The target is the Cys-tRNA(Pro)/Cys-tRNA(Cys) deacylase YbaK, from metagenomes, possibly a single domain of it.

Target sequence: MHVAESLGEDINQVFKTLVLRGDKTGHFVCVIPGDEEVNLKLAAKVSGNKSCDMIPMKELLPTTGYIRGACSPVGMKKHFPTYIHHTCIHYPFIYVSAGQRGLQIKIDPNELIRLVKAEVCTLF

Starting minibinder: MKKLTKVTKKPVYVVREHNGKIYELEDGLYKDDNGEYYFRQIDKKGKVTFVPMGKMAKVMKKYIEEQ

Backbone model:
């Protein structure tokens, strides 16, 4: 929220990175507009799970290497299946965390998708 | 010297807001054999350095302070 207002950009152009855990496949990553909430039924479906939930905040650092408020889809400790909400393709660039609070990566969404092998889908 | 491969074909920017002003550093994104990410930085004299992604906040802070 604050990042989009500070940058003077459309709030839907700033994406946040969420880490979930599915009952069958384990951890996976959802990248969605910063002002939205992930739909857990949709996230479970696209990831091949019956159910999923967001991991507890205390598990974020050991799972990803990132702290709260600074989770990037790029450079996690381990590769996780990554899903990105389809509205990203409407912009010449989007913003995602650079792994440190207040620091963003401005990147062409198609470059990001290729880089992290994201699946474009509906997540809310 | 680590081998770095450029992993982006289009410009990538590192961006930070400070006191209502937006600061952007343009460069490509690079990756080493261990999967670590780097930004390519060019100083005022044209010297190229590769900064680990995890160190970019310090680089951006220094850049902003020098403006």

Every structure here is computed, and every statement about binding is a prediction drawn from a modeled interface, not a measurement.

Round 1 makes two edits in the binder's first strand, valine 12 to asparagine and glutamate 17 to aspartate. Val12 rests against the target's Ile107, and Glu17 against its Ser6. The pair is predicted to impair binding severely compared with the parent sequence, meaning the best design so far. The variant has no reliable placement on the target. A polar amide is probably a poor partner for isoleucine, though the shorter acid may also contribute.

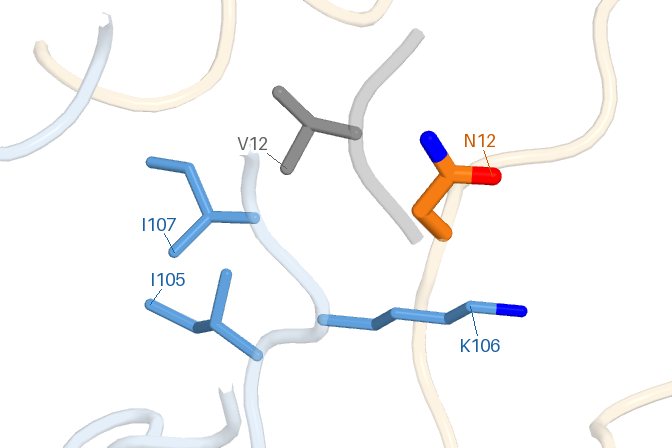
Valine 12 to asparagine near the target's Ile105, Lys106 and Ile107, with the old side chain gray, the new one orange and target residues blue. The close-ups each come from a single predicted structure, whose polar contacts are dashed; the description keeps to bonds found in a majority of the models.

Round 2 changes tyrosine 13 to tryptophan and leucine 29 to isoleucine. Tyr13, in the first strand, lies against the target's Lys106 and pairs with it backbone to backbone. Leu29, in the second strand, only grazes the target's Val74 and Leu115. Computed binding goes down sharply, and no dependable bound arrangement emerges. The larger ring might crowd Lys106, or the branching of isoleucine might disturb the binder's own sheet.

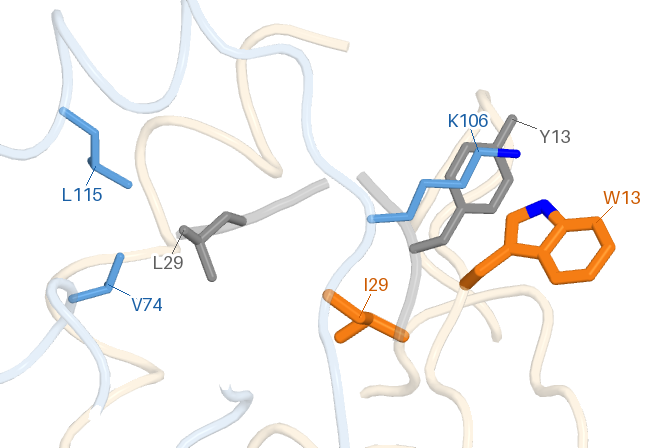
Tyrosine 13 to tryptophan and leucine 29 to isoleucine, with the target's Val74, Lys106 and Leu115.

In round 3 the second strand takes isoleucine 22 to tryptophan and leucine 29 to tryptophan. Ile22 touches the target's Leu7, while Leu29 skims Val74 and Leu115. These edits are expected to reduce affinity greatly. The binder's position becomes uncertain, perhaps because two bulky indoles do not fit where smaller aliphatic side chains sat.

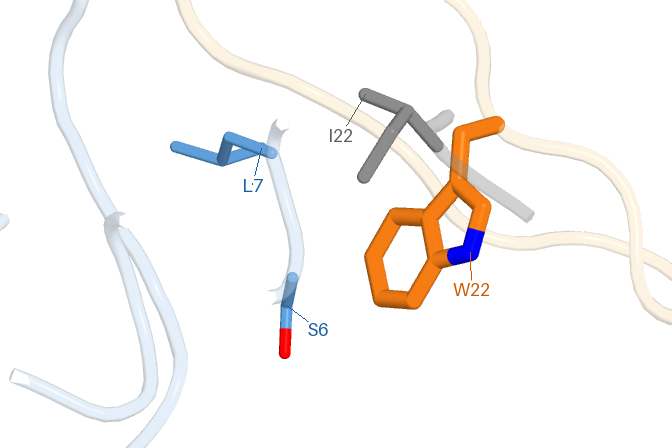
Isoleucine 22 to tryptophan beside the target's Ser6 and Leu7, with the variant overlaid on the parent's pose.

Round 4 combines tyrosine 13 to methionine with phenylalanine 39 to leucine. Tyr13 lies along the target's Lys106, and Phe39, in the third strand, meets its Ile105. The combination is predicted to be very harmful, leaving no trustworthy complex. Both edits keep hydrophobic character but give up a flat ring, so shape may matter here as well as greasiness.

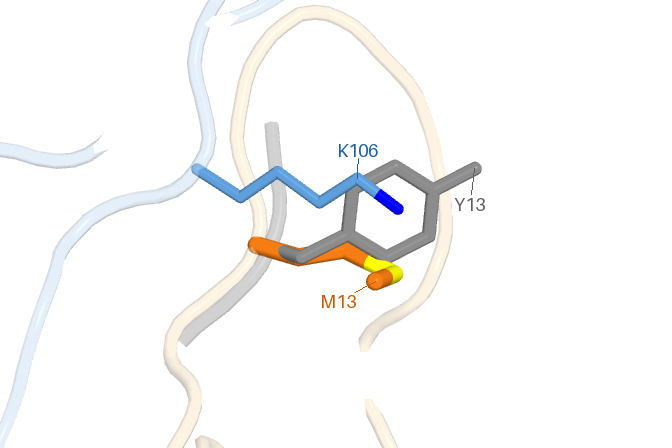
Tyrosine 13 to methionine, shown with the target's Lys106.

Round 5 tries lysine 10 to phenylalanine and valine 12 to serine. Lys10, in the loop before the first strand, forms a salt bridge with the target's Asp108 and also touches Glu111, to which its backbone hydrogen-bonds. Val12 contacts Ile107. The edits are expected to hurt a great deal, and the binder finds no settled position. Phenylalanine cannot pair with an acid and serine offers isoleucine little nonpolar surface, so either loss could be responsible.

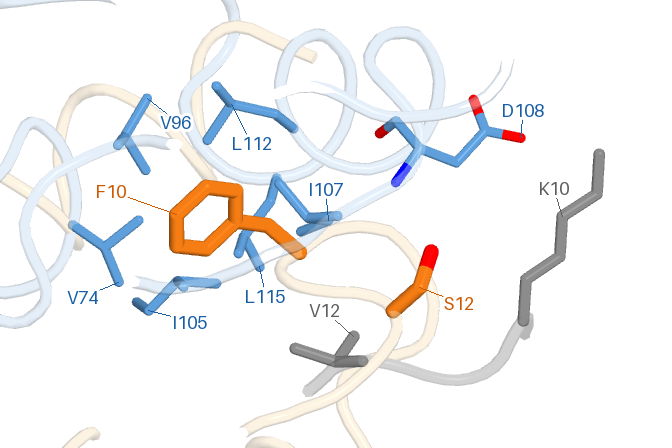
Lysine 10 to phenylalanine and valine 12 to serine, overlaid on the parent's pose near the target's Ile105, Ile107 and Asp108.

The edits in round 6 are leucine 29 to lysine and tyrosine 37 to glutamine. Tyr37, in the third strand, covers the target's Val74, Gly75 and Leu115, and Leu29 sits at the fringe of the same patch. Computed binding drops steeply, with no convincing docked structure. A charge and an amide are likely a poor match for this nonpolar surface.

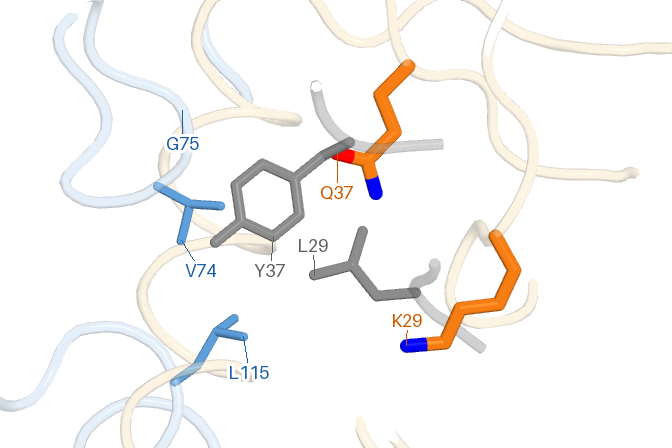
Tyrosine 37 to glutamine and leucine 29 to lysine, overlaid on the parent's pose by the target's Val74, Gly75 and Leu115.

Round 7 changes tyrosine 13 to phenylalanine and glutamate 24 to aspartate. Both original residues engage the target's Lys106, Tyr13 from the first strand and Glu24 through a salt bridge from the second. Conservative as they look, the edits are predicted to impair binding heavily, and the complex cannot be placed with confidence. Aspartate may be too short to reach the lysine, or the tyrosine hydroxyl may have a role that the contacts do not reveal.

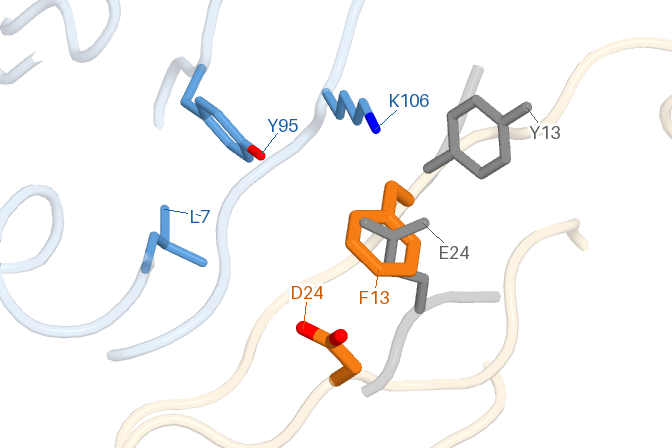
Tyrosine 13 to phenylalanine and glutamate 24 to aspartate, with the target's Leu7, Tyr95 and Lys106.

Round 8 pairs lysine 9 to asparagine with arginine 16 to tryptophan. The backbone of Lys9, in the loop, hydrogen-bonds to the target's Glu111. Arg16, in the first strand, bonds to the backbone of the target's Arg101 and leans on Leu103. The pair is expected to reduce affinity.

Asn9 keeps the Glu111 bond, and Trp16 keeps the Leu103 contact but not the Arg101 bond. The binder's Val15 now touches Gln104, and its Glu17 pairs with the backbone of Gly102. These gains leave the decline hard to explain, though a rigid indole may suit this target loop less than a flexible polar chain does.

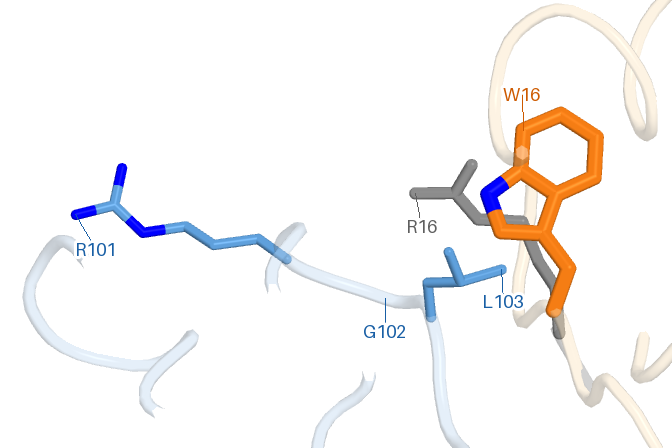
Arginine 16 to tryptophan beside the target's Arg101, Gly102 and Leu103.

Round 9 brings lysine 10 to tyrosine and tyrosine 37 to tryptophan. Lys10 pairs with the target's Asp108, and Tyr37 lies over its Val74, Gly75 and Leu115. The result is predicted to be highly harmful, and no reliable binding mode is found. Losing the positive charge beside Asp108 and Glu111 is a plausible cause, although this round cannot separate it from the larger ring at 37.

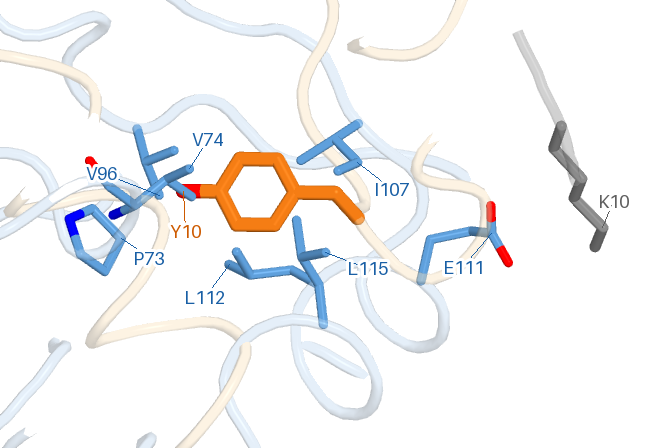
Lysine 10 to tyrosine, overlaid on the parent's pose near the target's Ile107, Glu111 and Leu115.

In round 10 the edits are lysine 10 to leucine and leucine 29 to phenylalanine, replacing the salt bridge partner of the target's Asp108 and a light contact with its Val74 and Leu115. Computed binding falls a long way, and the binder's placement is unresolved. Three uncharged replacements for Lys10 have now fared alike, which suggests that its charge matters, but each comes with a second edit.

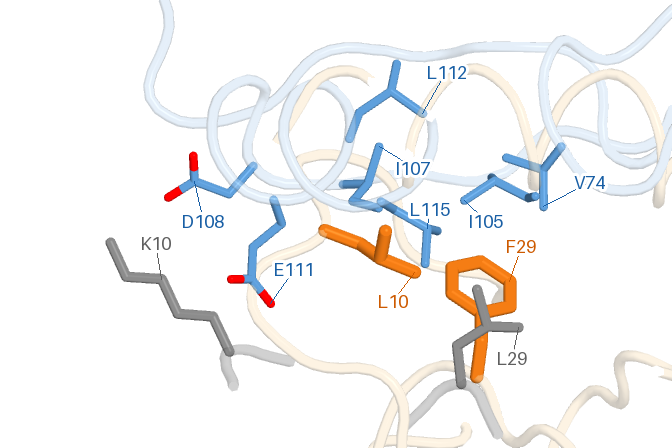
Lysine 10 to leucine and leucine 29 to phenylalanine, overlaid on the parent's pose near the target's Val74, Asp108, Glu111 and Leu115.

Round 11 changes lysine 9 to glutamine and valine 14 to proline. Lys9 makes a backbone hydrogen bond to the target's Glu111, and Val14, midway along the first strand, touches its Leu103. A large reduction in affinity is expected. The binder adopts a different pose, in which Pro14 still meets Leu103 but Gln9 has no lasting contact. Proline lacks a backbone NH and fits sheets poorly, so it probably distorts the strand that pairs with the target.

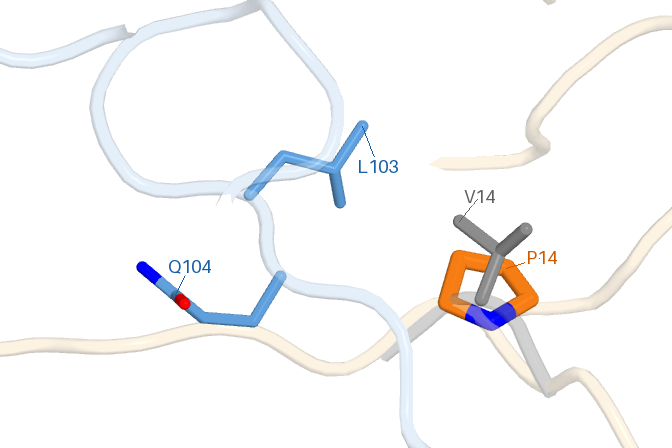
Valine 14 to proline, with the target's Leu103 and Gln104.

Round 12 tries threonine 8 to tyrosine and leucine 29 to aspartate. Both positions are peripheral: Thr8, in the loop, brushes the target's Glu111 and Arg114, and Leu29 brushes its Val74 and Leu115. The edits are expected to hurt badly, and no credible complex results. Tyrosine may be too large, or aspartate too polar. Every variant at 29, whatever its chemistry, has ranked far below the parent sequence, so Leu29 may support the binder's fold, though it is never edited alone.

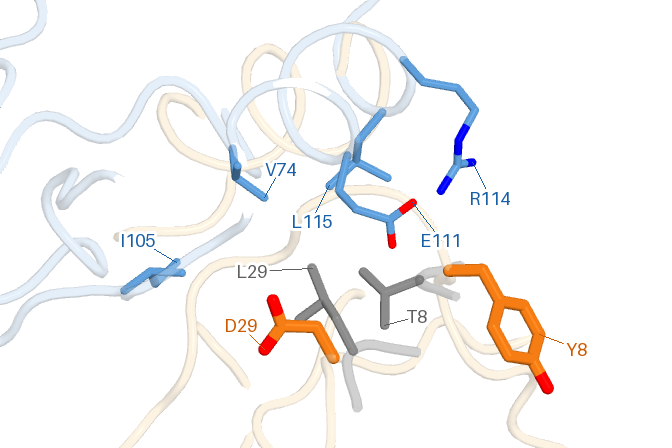
Threonine 8 to tyrosine and leucine 29 to aspartate, overlaid on the parent's pose near the target's Val74, Glu111, Arg114 and Leu115.

Round 13 combines tyrosine 13 to histidine with tyrosine 37 to tryptophan. Tyr13 flanks the target's Lys106, and Tyr37 covers its Val74, Gly75 and Leu115. This pair is predicted to impair binding.

His13 preserves the backbone pairing but no longer lies against Lys106, while Trp37 keeps the contacts tyrosine had. The binder's Lys9 also comes up against the target's Arg114, a like charge. The lost packing and this repulsion could explain the decline. Since Trp37 can be accommodated, the steeper fall in round 9 probably owes much to the edit at Lys10.

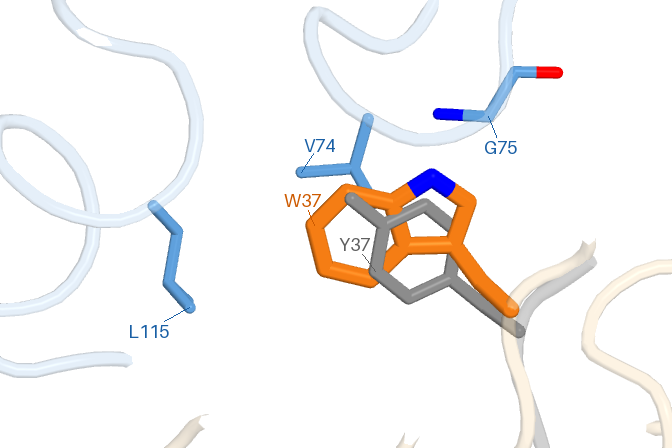
Tyrosine 37 to tryptophan, with the target's Val74, Gly75 and Leu115.

Round 14 makes the edits tyrosine 13 to proline and glutamate 24 to arginine, at the two positions that meet the target's Lys106 through backbone pairing and a salt bridge. Computed binding goes down drastically, and the binder has no well-defined position. Proline cannot donate a backbone hydrogen bond, and arginine turns an attraction to the lysine into a likely repulsion. Either could be enough.

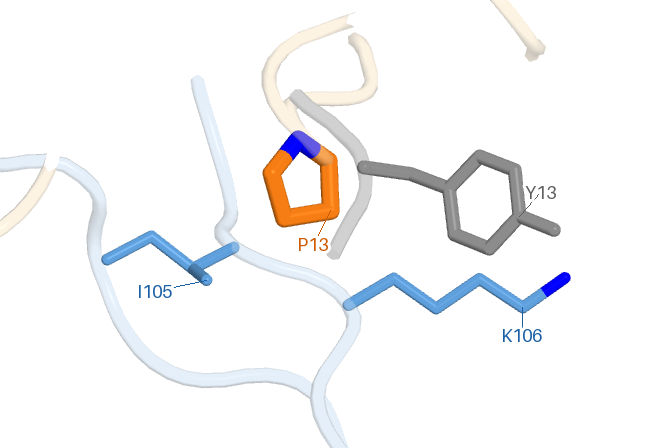
Tyrosine 13 to proline, with the target's Ile105 and Lys106.

Round 15 changes valine 14 to leucine and arginine 16 to glutamine. Both first-strand residues touch the target's Leu103, and Arg16 also bonds to the backbone of its Arg101. The pair is predicted to improve binding, and the variant becomes the parent sequence.

Leu14 and Gln16 both still touch Leu103, while the Arg101 bond disappears, as does the contact between the binder's Tyr37 and Leu115. The contacts therefore do not account for the gain. Leucine may fill the space by Leu103 better, and glutamine removes a positive charge near Arg101. Losing the Arg101 bond evidently need not be costly, so it is unlikely to explain round 8 by itself.

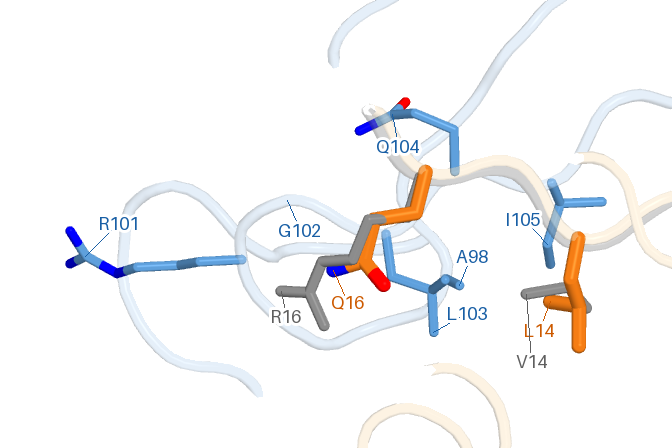
Valine 14 to leucine and arginine 16 to glutamine, with the target's Ala98 and Arg101 through Ile105.

Round 16 tries threonine 8 to valine and aspartate 27 to alanine. Thr8 makes only glancing contact with the target's Glu111, Arg114 and Leu115, and Asp27, in the second strand, has no persistent target contact. The edits are expected to enhance affinity greatly, and both are carried forward.

Val8 now sits against Glu111, while Ala27 stays clear of the target. Elsewhere in the binder, Val12 reaches Ile105, and Gln16 settles against Gly102 and hydrogen-bonds to its backbone. Swapping a hydroxyl for a methyl may seat the loop on the nonpolar stem of Glu111, but Ala27 could equally act through the binder's own structure.

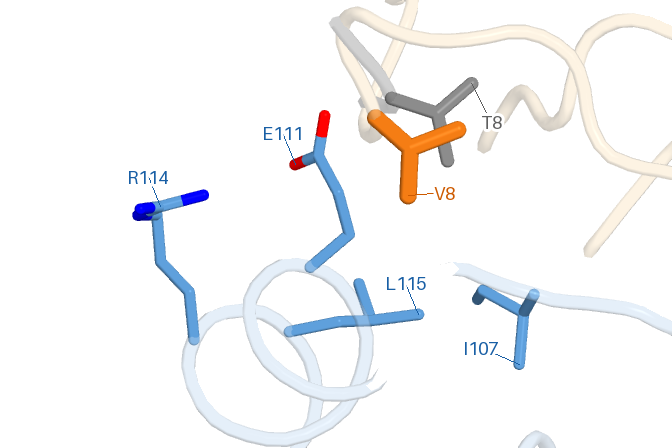
Threonine 8 to valine, with the target's Ile107, Glu111, Arg114 and Leu115.

In round 17 the edits are glutamate 24 to glutamine and methionine 60 to phenylalanine. Glu24 forms the salt bridge with the target's Lys106, and Met60, in the binder's helix, touches Leu103. They are predicted to be very harmful.

Gln24 keeps only a hydrogen bond to Lys106, and Phe60 makes no stable target contact. The binder's Gln16 regains Leu103, but its Lys9 and Lys10 lose their backbone bonds to Glu111, and Val12 leaves Ile105. Weaker charge pairing, a ring that fits less well than flexible methionine, or both may loosen the whole interface.

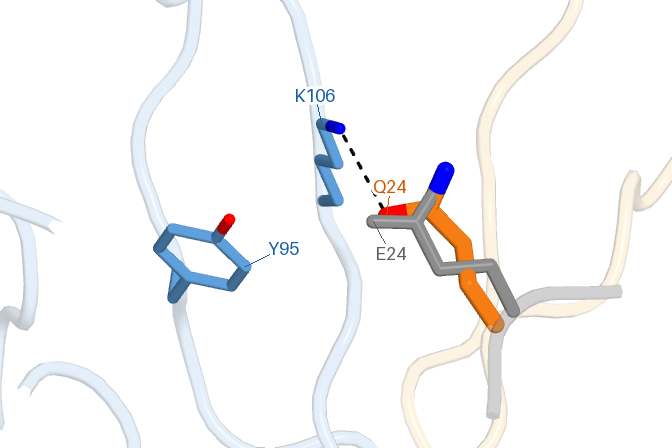
Glutamate 24 to glutamine, with the target's Tyr95 and Lys106.

Round 18 changes valine 12 to threonine and leucine 14 to isoleucine. Val12 touches the target's Ile105 and Ile107, and Leu14 its Leu103. The pair is predicted to be harmless, with no clear gain, so the parent sequence stays.

Thr12 keeps Ile107 but not Ile105, and Ile14 keeps Leu103. The binder's Gln16 trades Gly102 for Leu103, and backbone bonding to the target's Gln100 passes from Met53 to Gly54 and Met56. Threonine retains valine's branched shape and one of its methyls, which may be why it is tolerated when the variants with asparagine or serine are not.

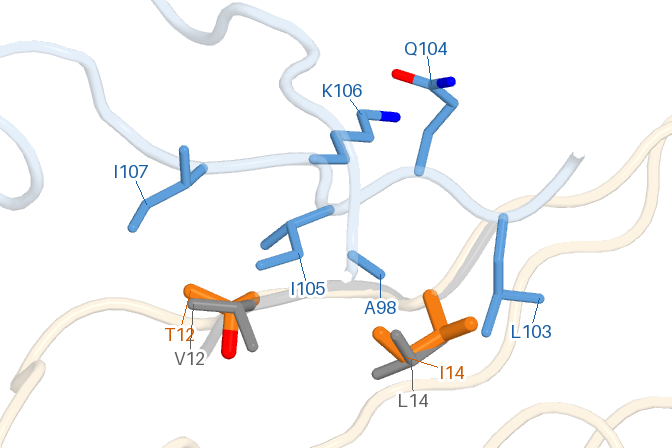
Leucine 14 to isoleucine and valine 12 to threonine, with the target's Ala98 and Leu103 through Ile107.

Round 19 pairs valine 15 to aspartate with lysine 55 to serine. Val15, in the first strand, lies against the target's Tyr95 and Lys106 and pairs with the backbone of Gln104. Lys55, in the helix, scarcely reaches the target's Gln100. Computed binding goes down by a wide margin.

The binder shifts on the target. Asp15 touches and hydrogen-bonds to Tyr95, Ser55 bonds to the backbone of Gly75, and Leu14 gains Ile105. However, position 15 loses Lys106 and the Gln104 pairing, the binder's Lys9 and Lys10 lose their bonds to Glu111, and Val12 loses Ile105. Aspartate is a poor strand former and costly to bury, so it is the likelier cause.

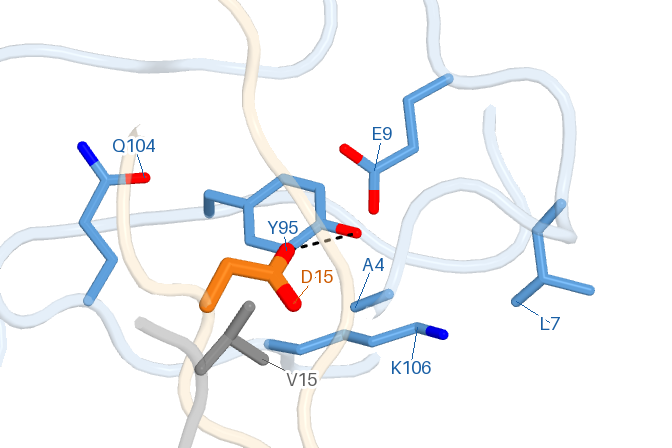
Valine 15 to aspartate, with the target's Leu7, Tyr95, Gln104 and Lys106.

The best design overall comes from round 16. It carries threonine 8 to valine, valine 14 to leucine, arginine 16 to glutamine and aspartate 27 to alanine, and is predicted to bind far better than the start, with a confidently modeled interface.

Final sequence: MKKLTKVVKKPVYLVQEHNGKIYELEAGLYKDDNGEYYFRQIDKKGKVTFVPMGKMAKVMKKYIEEQ

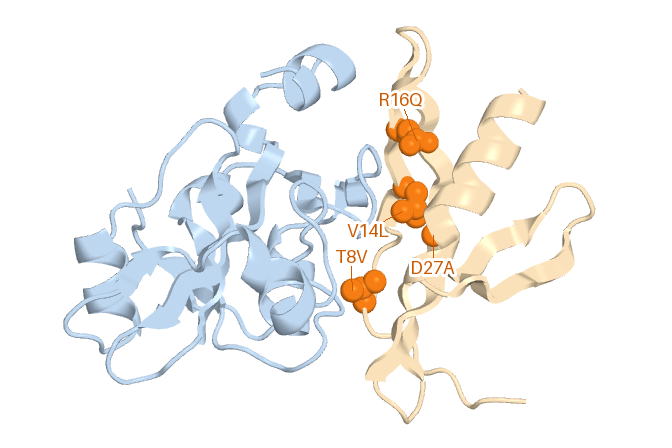
The whole final complex, with the target pale blue, the binder pale orange and the side chains that differ from the start as orange spheres.

The predictions favor a binder whose first strand pairs with the target's Gln104 to Lys106 through the backbones of positions 13 and 15. Along that strand they favor valine or similarly shaped threonine at 12 against Ile107, tyrosine at 13 against Lys106, leucine or isoleucine at 14 against Leu103, valine at 15 against Tyr95, and glutamine at 16 beside Gly102. The preferred charge pairs are binder Lys10 with the target's Asp108 and binder Glu24 with its Lys106. The loop does best with valine at 8 and with the backbones of 9 and 10 bonded to Glu111, in a design that also has alanine at 27.

Around this core, the favored design keeps Ile22 on the target's Leu7, Tyr37 on Val74, Gly75 and Leu115, Phe39 on Ile105, helix methionines near Val74, Ala98 and Leu103, and Leu29 at the interface's edge. Because every round changes two residues, each single preference is an inference. With that caveat, the predictions argue against proline or aspartate in the pairing strand, neutralizing or reversing the salt bridges, shortening Glu24, placing polar groups on the Val74 and Leu115 patch, and adding bulky aromatic rings where smaller or more flexible side chains already fit.